The target is an antitoxin Xre/MbcA/ParS-like toxin-binding domain-containing protein, or possibly one domain of it: MLAELLPAPAYHNYRCRLEASLQITLDASEQEIHALIVAGFAAERVKMFSDLGVYDAAALNQIIPLATLYTRLARNQRLSLGESDRLFRLAHVTAMAEALFGDVKKARRWLSKPKQRFAWQPPIALLSTTQGTRMVEELLIQVAEGLAL

The starting design is an 88-residue minibinder: SNDMSPEDKKADAAREKSAQKKVGKLSNMQLEVVGEPDPEIAEAKAAEVQALVKKLNPEEQKIARDVLKFLDEDGQEERKEAEEEALQ

Co-folded model of the target and the binder:
Amino acid sequence: MLAELLPAPAYHNYRCRLEASLQITLDASEQEIHALIVAGFAAERVKMFSDLGVYDAAALNQIIPLATLYTRLARNQRLSLGESDRLFRLAHVTAMAEALFGDVKKARRWLSKPKQRFAWQPPIALLSTTQGTRMVEELLIQVAEGLAL
Amino acid sequence: SNDMSPEDKKADAAREKSAQKKVGKLSNMQLEVVGEPDPEIAEAKAAEVQALVKKLNPEEQKIARDVLKFLDEDGQEERKEAEEEALQ
């Protein structure tokens, strides 16, 4: 994960945020994280993001259709592998931004604002694919390094 | 652990998919309500949504009401944020 390229204090903060959002322990390996995604996260993890006001309906619908989410909640069911992978991408990038900006509201605005470098798409829209997620990760690392080349 | 028979698991999955489809349709209709600028048309659409909710079984009604509440609150929050940004 490119999050390991963050400065050490930011990386620790990133891991704390990932633990709080997805219950991924601070010392979990990438292999252990992969296993958690395959097993599926509890649907309540998505609702927690909604309840905290981190993401709007459009962002949540990118992870799982709202009708499906609330059906899983009512039935006490887990997310599918694909739904969990999309949730992880969103939580992962959100945790990176929050760790770097030190402000949840500023990180949310940054993720939701169209960027010229992304053809005027917001970073959050790019998380629908692995390639788009990598592009957002790389930008966050560049921000962390303070490079303005 | 799940101890349902294969037939029960299949029937349960079909009920879940049916609920998702019905609630998904209501979700789309509610987005039209939220985005409607004419208050009389919005009110008529909202009444239609509520009438359809009442035709659902109790589990489906609870799911639908939770989704519709979220969409209404989300639309209000987006308007508030847009107004704040316009002032900056």

The site is a mostly helical surface of the target, where Ala57, Leu60, Leu66 and Tyr70 offer nonpolar contact alongside Thr68 and Thr71, and Asp56, Arg72, Arg75 and Arg108 supply charge. All structures here are computed models, and the outcomes are predictions drawn from them rather than measurements. Each trial is compared with the best design so far, called the reference. Initially that is the starting design, which has no reliable placement on the target.

## Trial 1: E16V/Q20L

What does E16V/Q20L, two nonpolar substitutions in the binder's first helix, do? It ranks worse. Neither design docks convincingly, so contacts cannot explain the result, and neither substitution can be blamed alone.

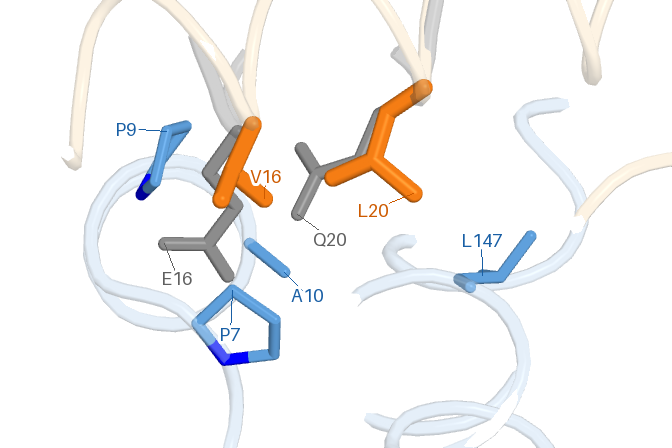
E16V/Q20L with the old binder laid onto the new pose, showing old side chains in gray, new ones in orange, and target Pro7, Pro9, Ala10 and Leu147 in blue. Throughout, dashed lines are the polar contacts of just the one model drawn; only those that persist from model to model count as bonds in the text.

## Trial 2: E16L

How does E16L fare alone? It ranks about the same. Trading this charge for leucine leaves the placement uncertain, and the reference stays.

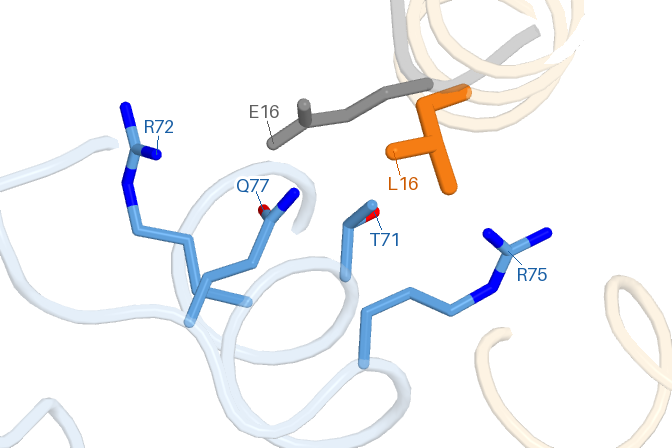
E16L with target Thr71, Arg72, Arg75 and Gln77.

## Trial 3: I63M/Q88Y

What about I63M/Q88Y, in the binder's third helix and tail? The pair is predicted to impair binding. With no trustworthy pose before or after, the cause is unclear.

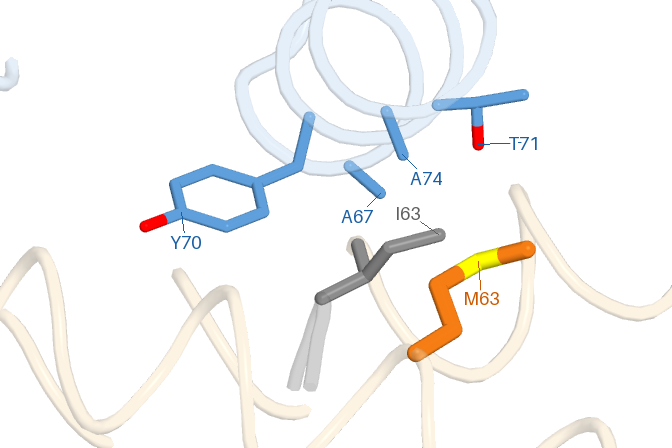
I63M with target Ala67, Tyr70, Thr71 and Ala74.

## Trial 4: Q20I

Does Q20I, in the first helix, make a difference? It ranks better and becomes the reference. The binder now has a defined pose, with its Ile20 against target Thr68 and Thr71, whose methyl groups plausibly suit a branched hydrocarbon. Leucine was tried here only alongside E16V, so the two isomers cannot be compared directly.

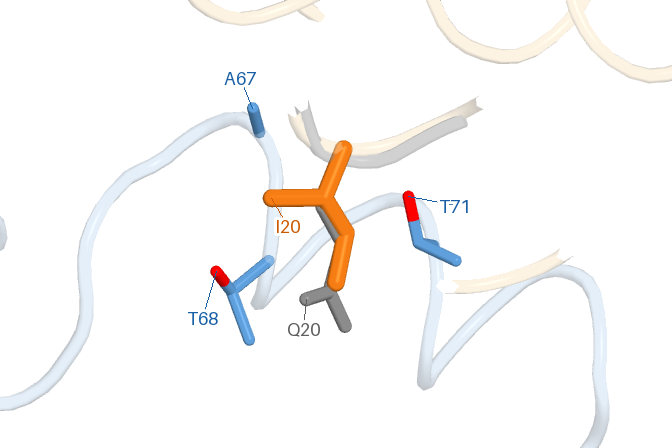
Q20I with target Ala67, Thr68 and Thr71.

## Trial 5: F70I

What happens when F70I removes a ring from the third helix? The design ranks far worse. Binder Phe70 rests on target Ala57, Leu60 and Leu66, whereas the variant has no dependable pose. Isoleucine is also nonpolar, but probably too short to span this patch.

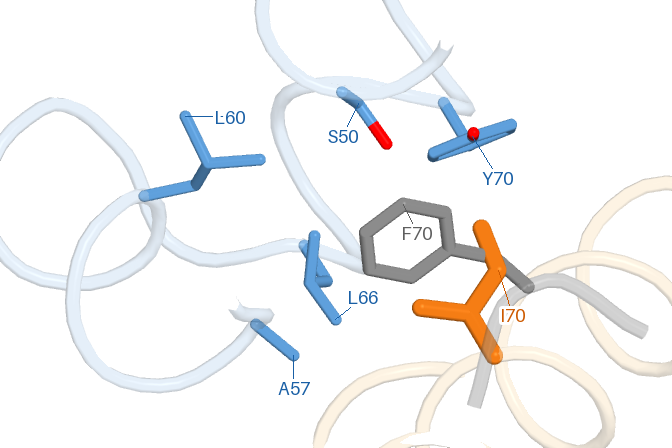
F70I with target Ala57, Leu60, Leu66 and Tyr70.

## Trial 6: V67Y

And if V67Y adds a ring one turn away? Predicted binding is severely impaired. Binder Val67 nestles against target Leu66 and Tyr70, and with tyrosine the placement becomes uncertain, perhaps because the ring has no room.

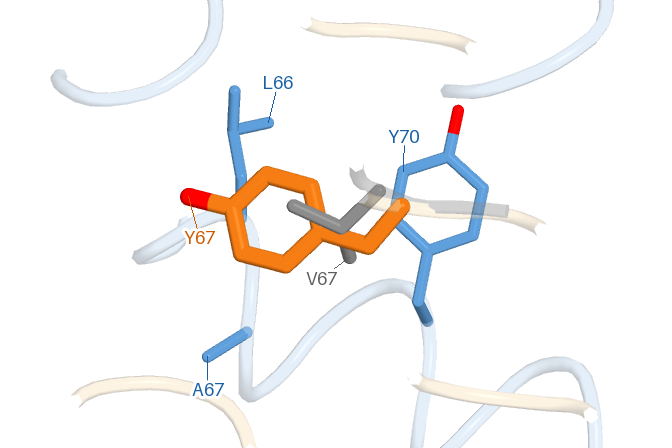
V67Y with target Leu66, Ala67 and Tyr70.

## Trial 7: F70D

How does an acidic substitution, F70D, compare? It ranks far worse, with no reliable pose. Aspartate gives up the ring that covers target Ala57, Leu60 and Leu66, and burying a charge there is likely to be costly.

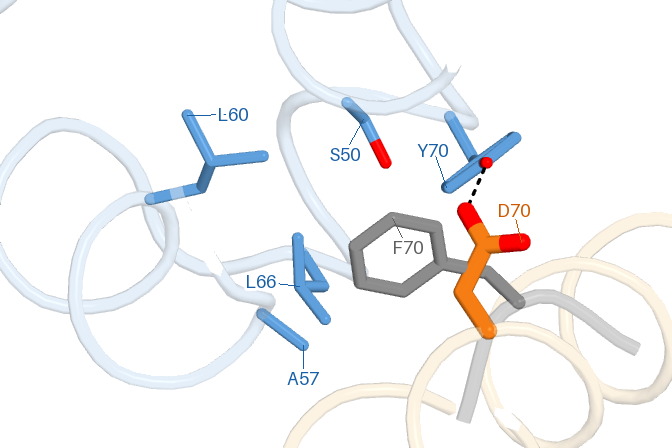
F70D with target Ala57, Leu60, Leu66 and Tyr70.

## Trial 8: E59Y

What follows from E59Y in the third helix? It is predicted to impair binding. Binder Glu59 forms a salt bridge with target Arg75. Neutral tyrosine cannot reproduce that pairing, which may be why the pose becomes doubtful.

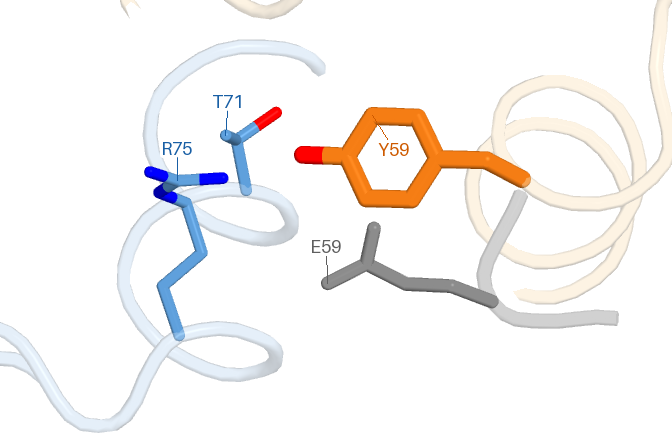
E59Y with target Thr71 and Arg75.

## Trial 9: E16Q

What if E16Q turns a first-helix acid into an amide? This ranks better and is carried forward. Binder Glu16 pairs with target Arg72 and lies against Arg75. Gln16 gives up the salt bridge, but touches target Thr71 and Arg75 and hydrogen bonds to Arg75 and Gln77. An amide both donates and accepts hydrogen bonds, which may suit these neighbors.

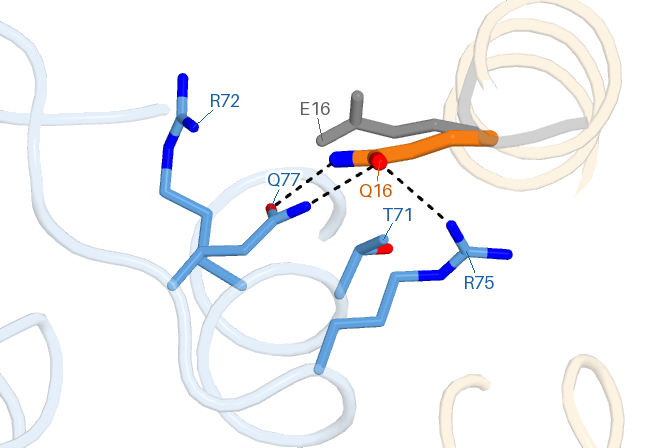
E16Q with target Thr71, Arg72, Arg75 and Gln77.

## Trial 10: F70Q

How does the same amide do in F70Q? The variant ranks far worse and cannot be placed with confidence. Polar, flexible glutamine seems a poor replacement for a flat ring over target Ala57, Leu60 and Leu66. With the isoleucine and aspartate results, this suggests the patch favors a large nonpolar face.

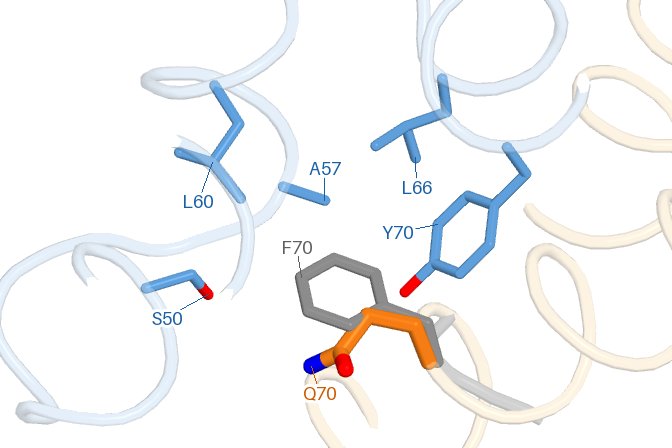
F70Q laid onto the earlier design's pose, with target Ala57, Leu60, Leu66 and Tyr70.

## Trial 11: L71I

Does L71I, which moves a side-chain branch in the third helix, matter? It is predicted to improve binding and joins the reference. Both isomers touch target Leu66, but elsewhere binder Leu31 gains contact with target Ala57, Ala58 and Asn61. The new shape may let the binder settle more snugly.

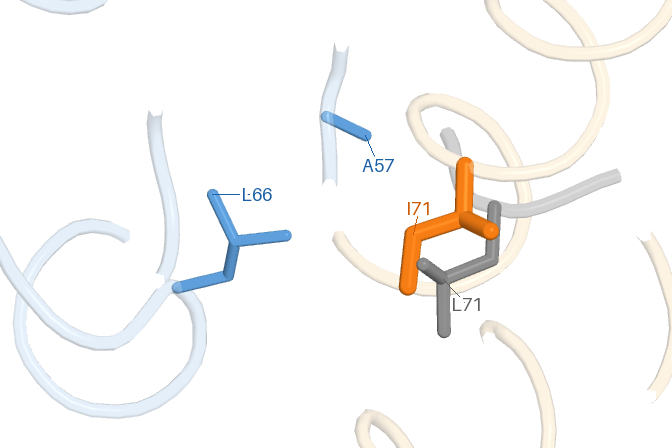
L71I with target Ala57 and Leu66.

## Trial 12: E85K

What does the charge reversal E85K do late in the third helix? It ranks far worse. Binder Glu85 only grazes target Arg109, and Lys85 finds no lasting partner. The pose shifts, separating binder Phe70 from target Tyr70 and binder Glu78 from target Asp56. Charge repulsion may contribute, though so faint a contact hardly explains so large an effect.

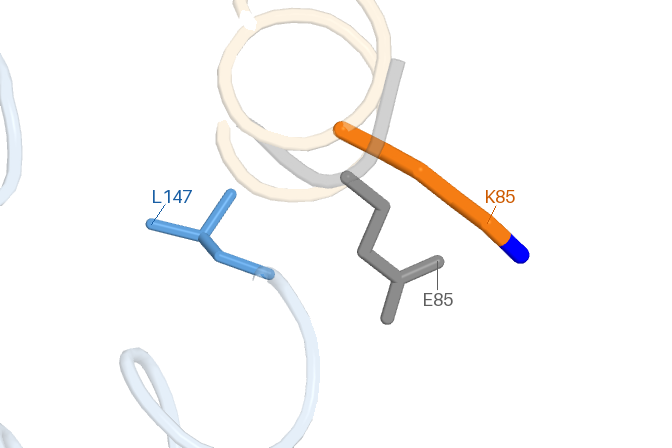
E85K with the old binder laid onto the new pose, showing target Leu147.

## Trial 13: Q16E

What happens when Q16E restores the original glutamate? The ranking is essentially unchanged, and the reference keeps Gln16. Glutamate regains the salt bridge to target Arg72 and still touches Arg75, but loses the Thr71 contact and the hydrogen bond to Gln77. With binder Ile71 present, these alternatives appear roughly balanced.

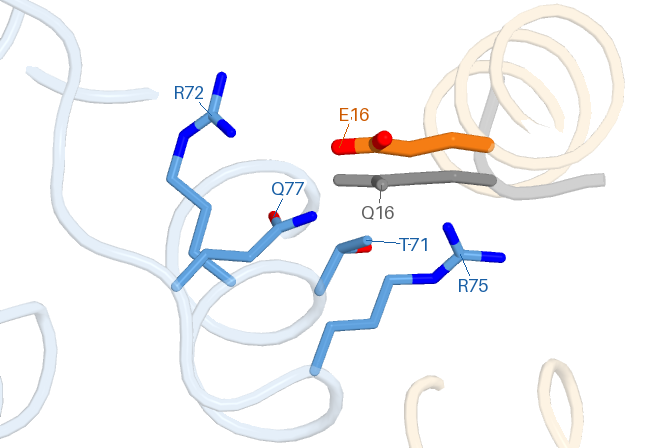
Q16E with target Thr71, Arg72, Arg75 and Gln77.

## Trial 14: D12Y

How does D12Y, a turn earlier in the first helix, fare? It is predicted to impair binding sharply. Binder Asp12 makes a salt bridge to target Arg75, while the tyrosine variant has no clear pose. Lost charge or added bulk could be responsible.

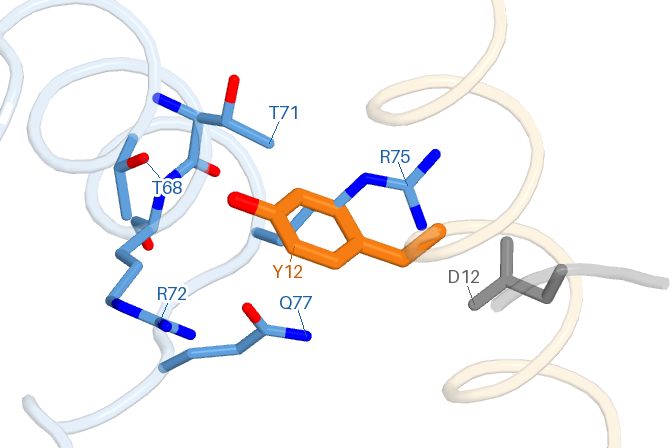
D12Y laid onto the earlier design's pose, with target Thr71, Arg72, Arg75 and Gln77.

## Trial 15: I63M

What does I63M do without Q88Y? It ranks far worse than the current reference. Binder Ile63 fits against target Tyr70, Thr71 and Ala74, and methionine leaves the docking uncertain. A compact, branched side chain probably fills this spot better than a long, flexible one.

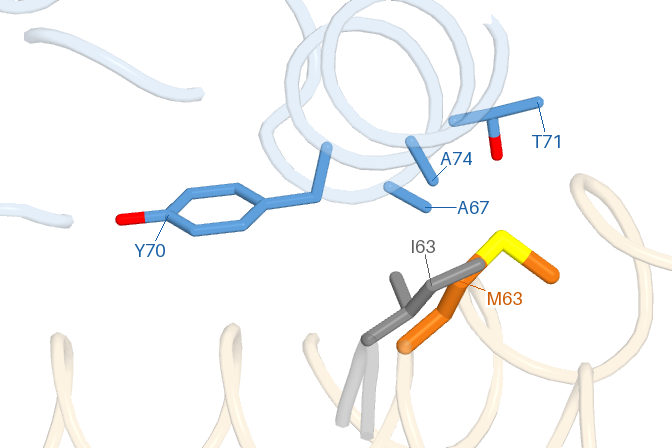
I63M with target Ala67, Tyr70, Thr71 and Ala74.

## Trial 16: D12Q

Where does the polar substitution D12Q land? It ranks far worse, without a convincing pose. Glutamine can hydrogen bond, but that apparently cannot replace the attraction between binder Asp12 and target Arg75.

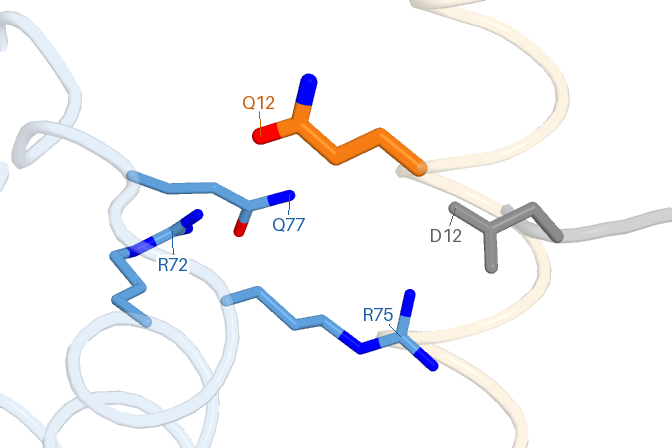
D12Q laid onto the earlier design's pose, with target Arg72, Arg75 and Gln77.

## Trial 17: D12T

And D12T, which stays near aspartate's size? It greatly impairs predicted binding and leaves the placement unresolved. Large, medium and small neutral replacements all fare badly, pointing to the lost salt bridge with target Arg75 as the likely common cause.

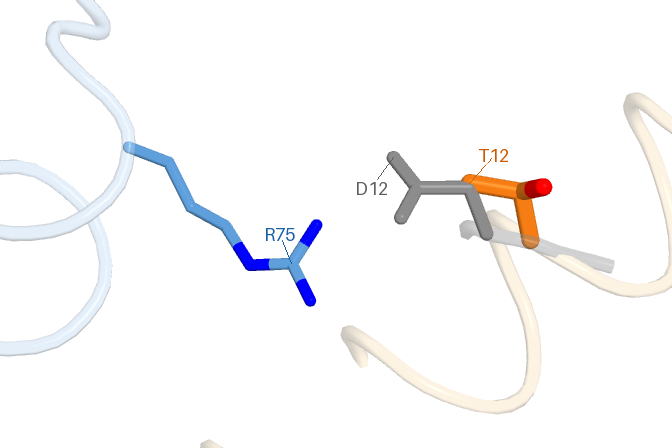
D12T laid onto the earlier design's pose, with target Arg75.

## Trial 18: E77R/E78K

What comes of E77R/E78K, which reverses adjacent charges in the third helix? The pair ranks better and is kept. Binder Glu78 forms a salt bridge with target Arg108 but also presses against the like-charged Asp56. Lys78 gives up that bridge and pairs with Asp56 instead. Binder Glu77 has no consistent contact, while Arg77 sits near target Arg108, a potential repulsion. The new pairing could explain the gain, but neither substitution is tested alone.

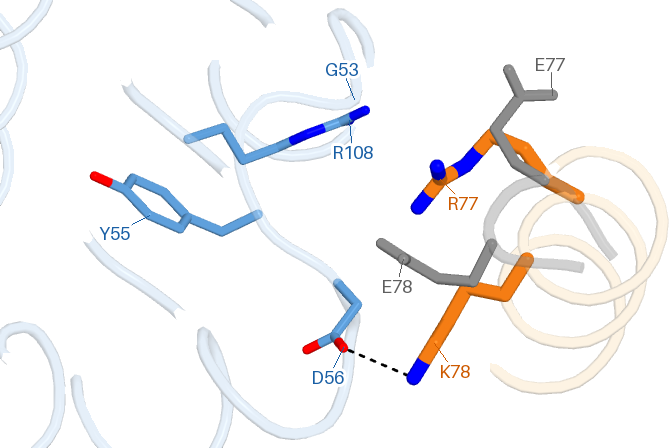
E77R/E78K with target Gly53, Tyr55, Asp56 and Arg108.

## What the target favors

The best design overall carries E16Q/Q20I/L71I/E77R/E78K, has a confidently modeled interface and ranks far better than the start: SNDMSPEDKKADAARQKSAIKKVGKLSNMQLEVVGEPDPEIAEAKAAEVQALVKKLNPEEQKIARDVLKFIDEDGQRKRKEAEEEALQ

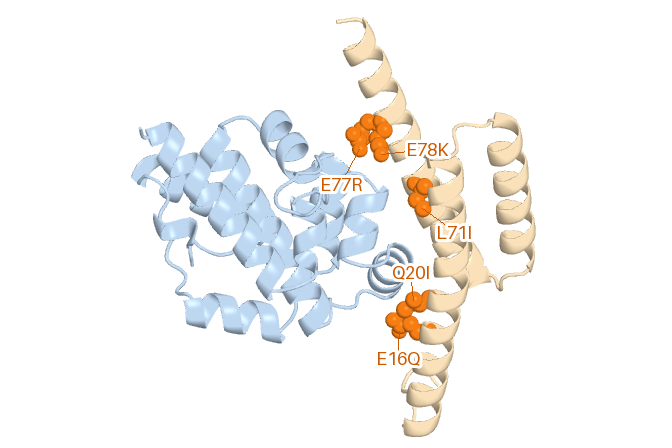
The final complex, with the target pale blue, the binder pale orange and side chains that differ from the start as orange spheres.

The predictions favor a closely fitted nonpolar core on the binder's third helix. That means an aromatic Phe70 over target Ser50, Ala57, Leu66 and Tyr70, a small Val67 beside it, and branched isoleucines at 63 and 71. The first helix extends this surface, with binder Ile20 on target Thr68 and Thr71, and binder Leu31 on target Ala57, Ala58 and Asn61.

Around the core, they favor acids at binder positions 12 and 59, both facing target Arg75. Binder position 16 accepts glutamine or glutamate, with glutamine ahead in only one of two comparisons. The best design also pairs its Lys78, introduced together with Arg77, with target Asp56, and its Glu81 with target Arg108.

The predictions argue against replacing binder Phe70 with smaller or polar residues, putting tyrosine at 67 or methionine at 63, neutralizing Asp12 or Glu59, and turning Glu85 into lysine.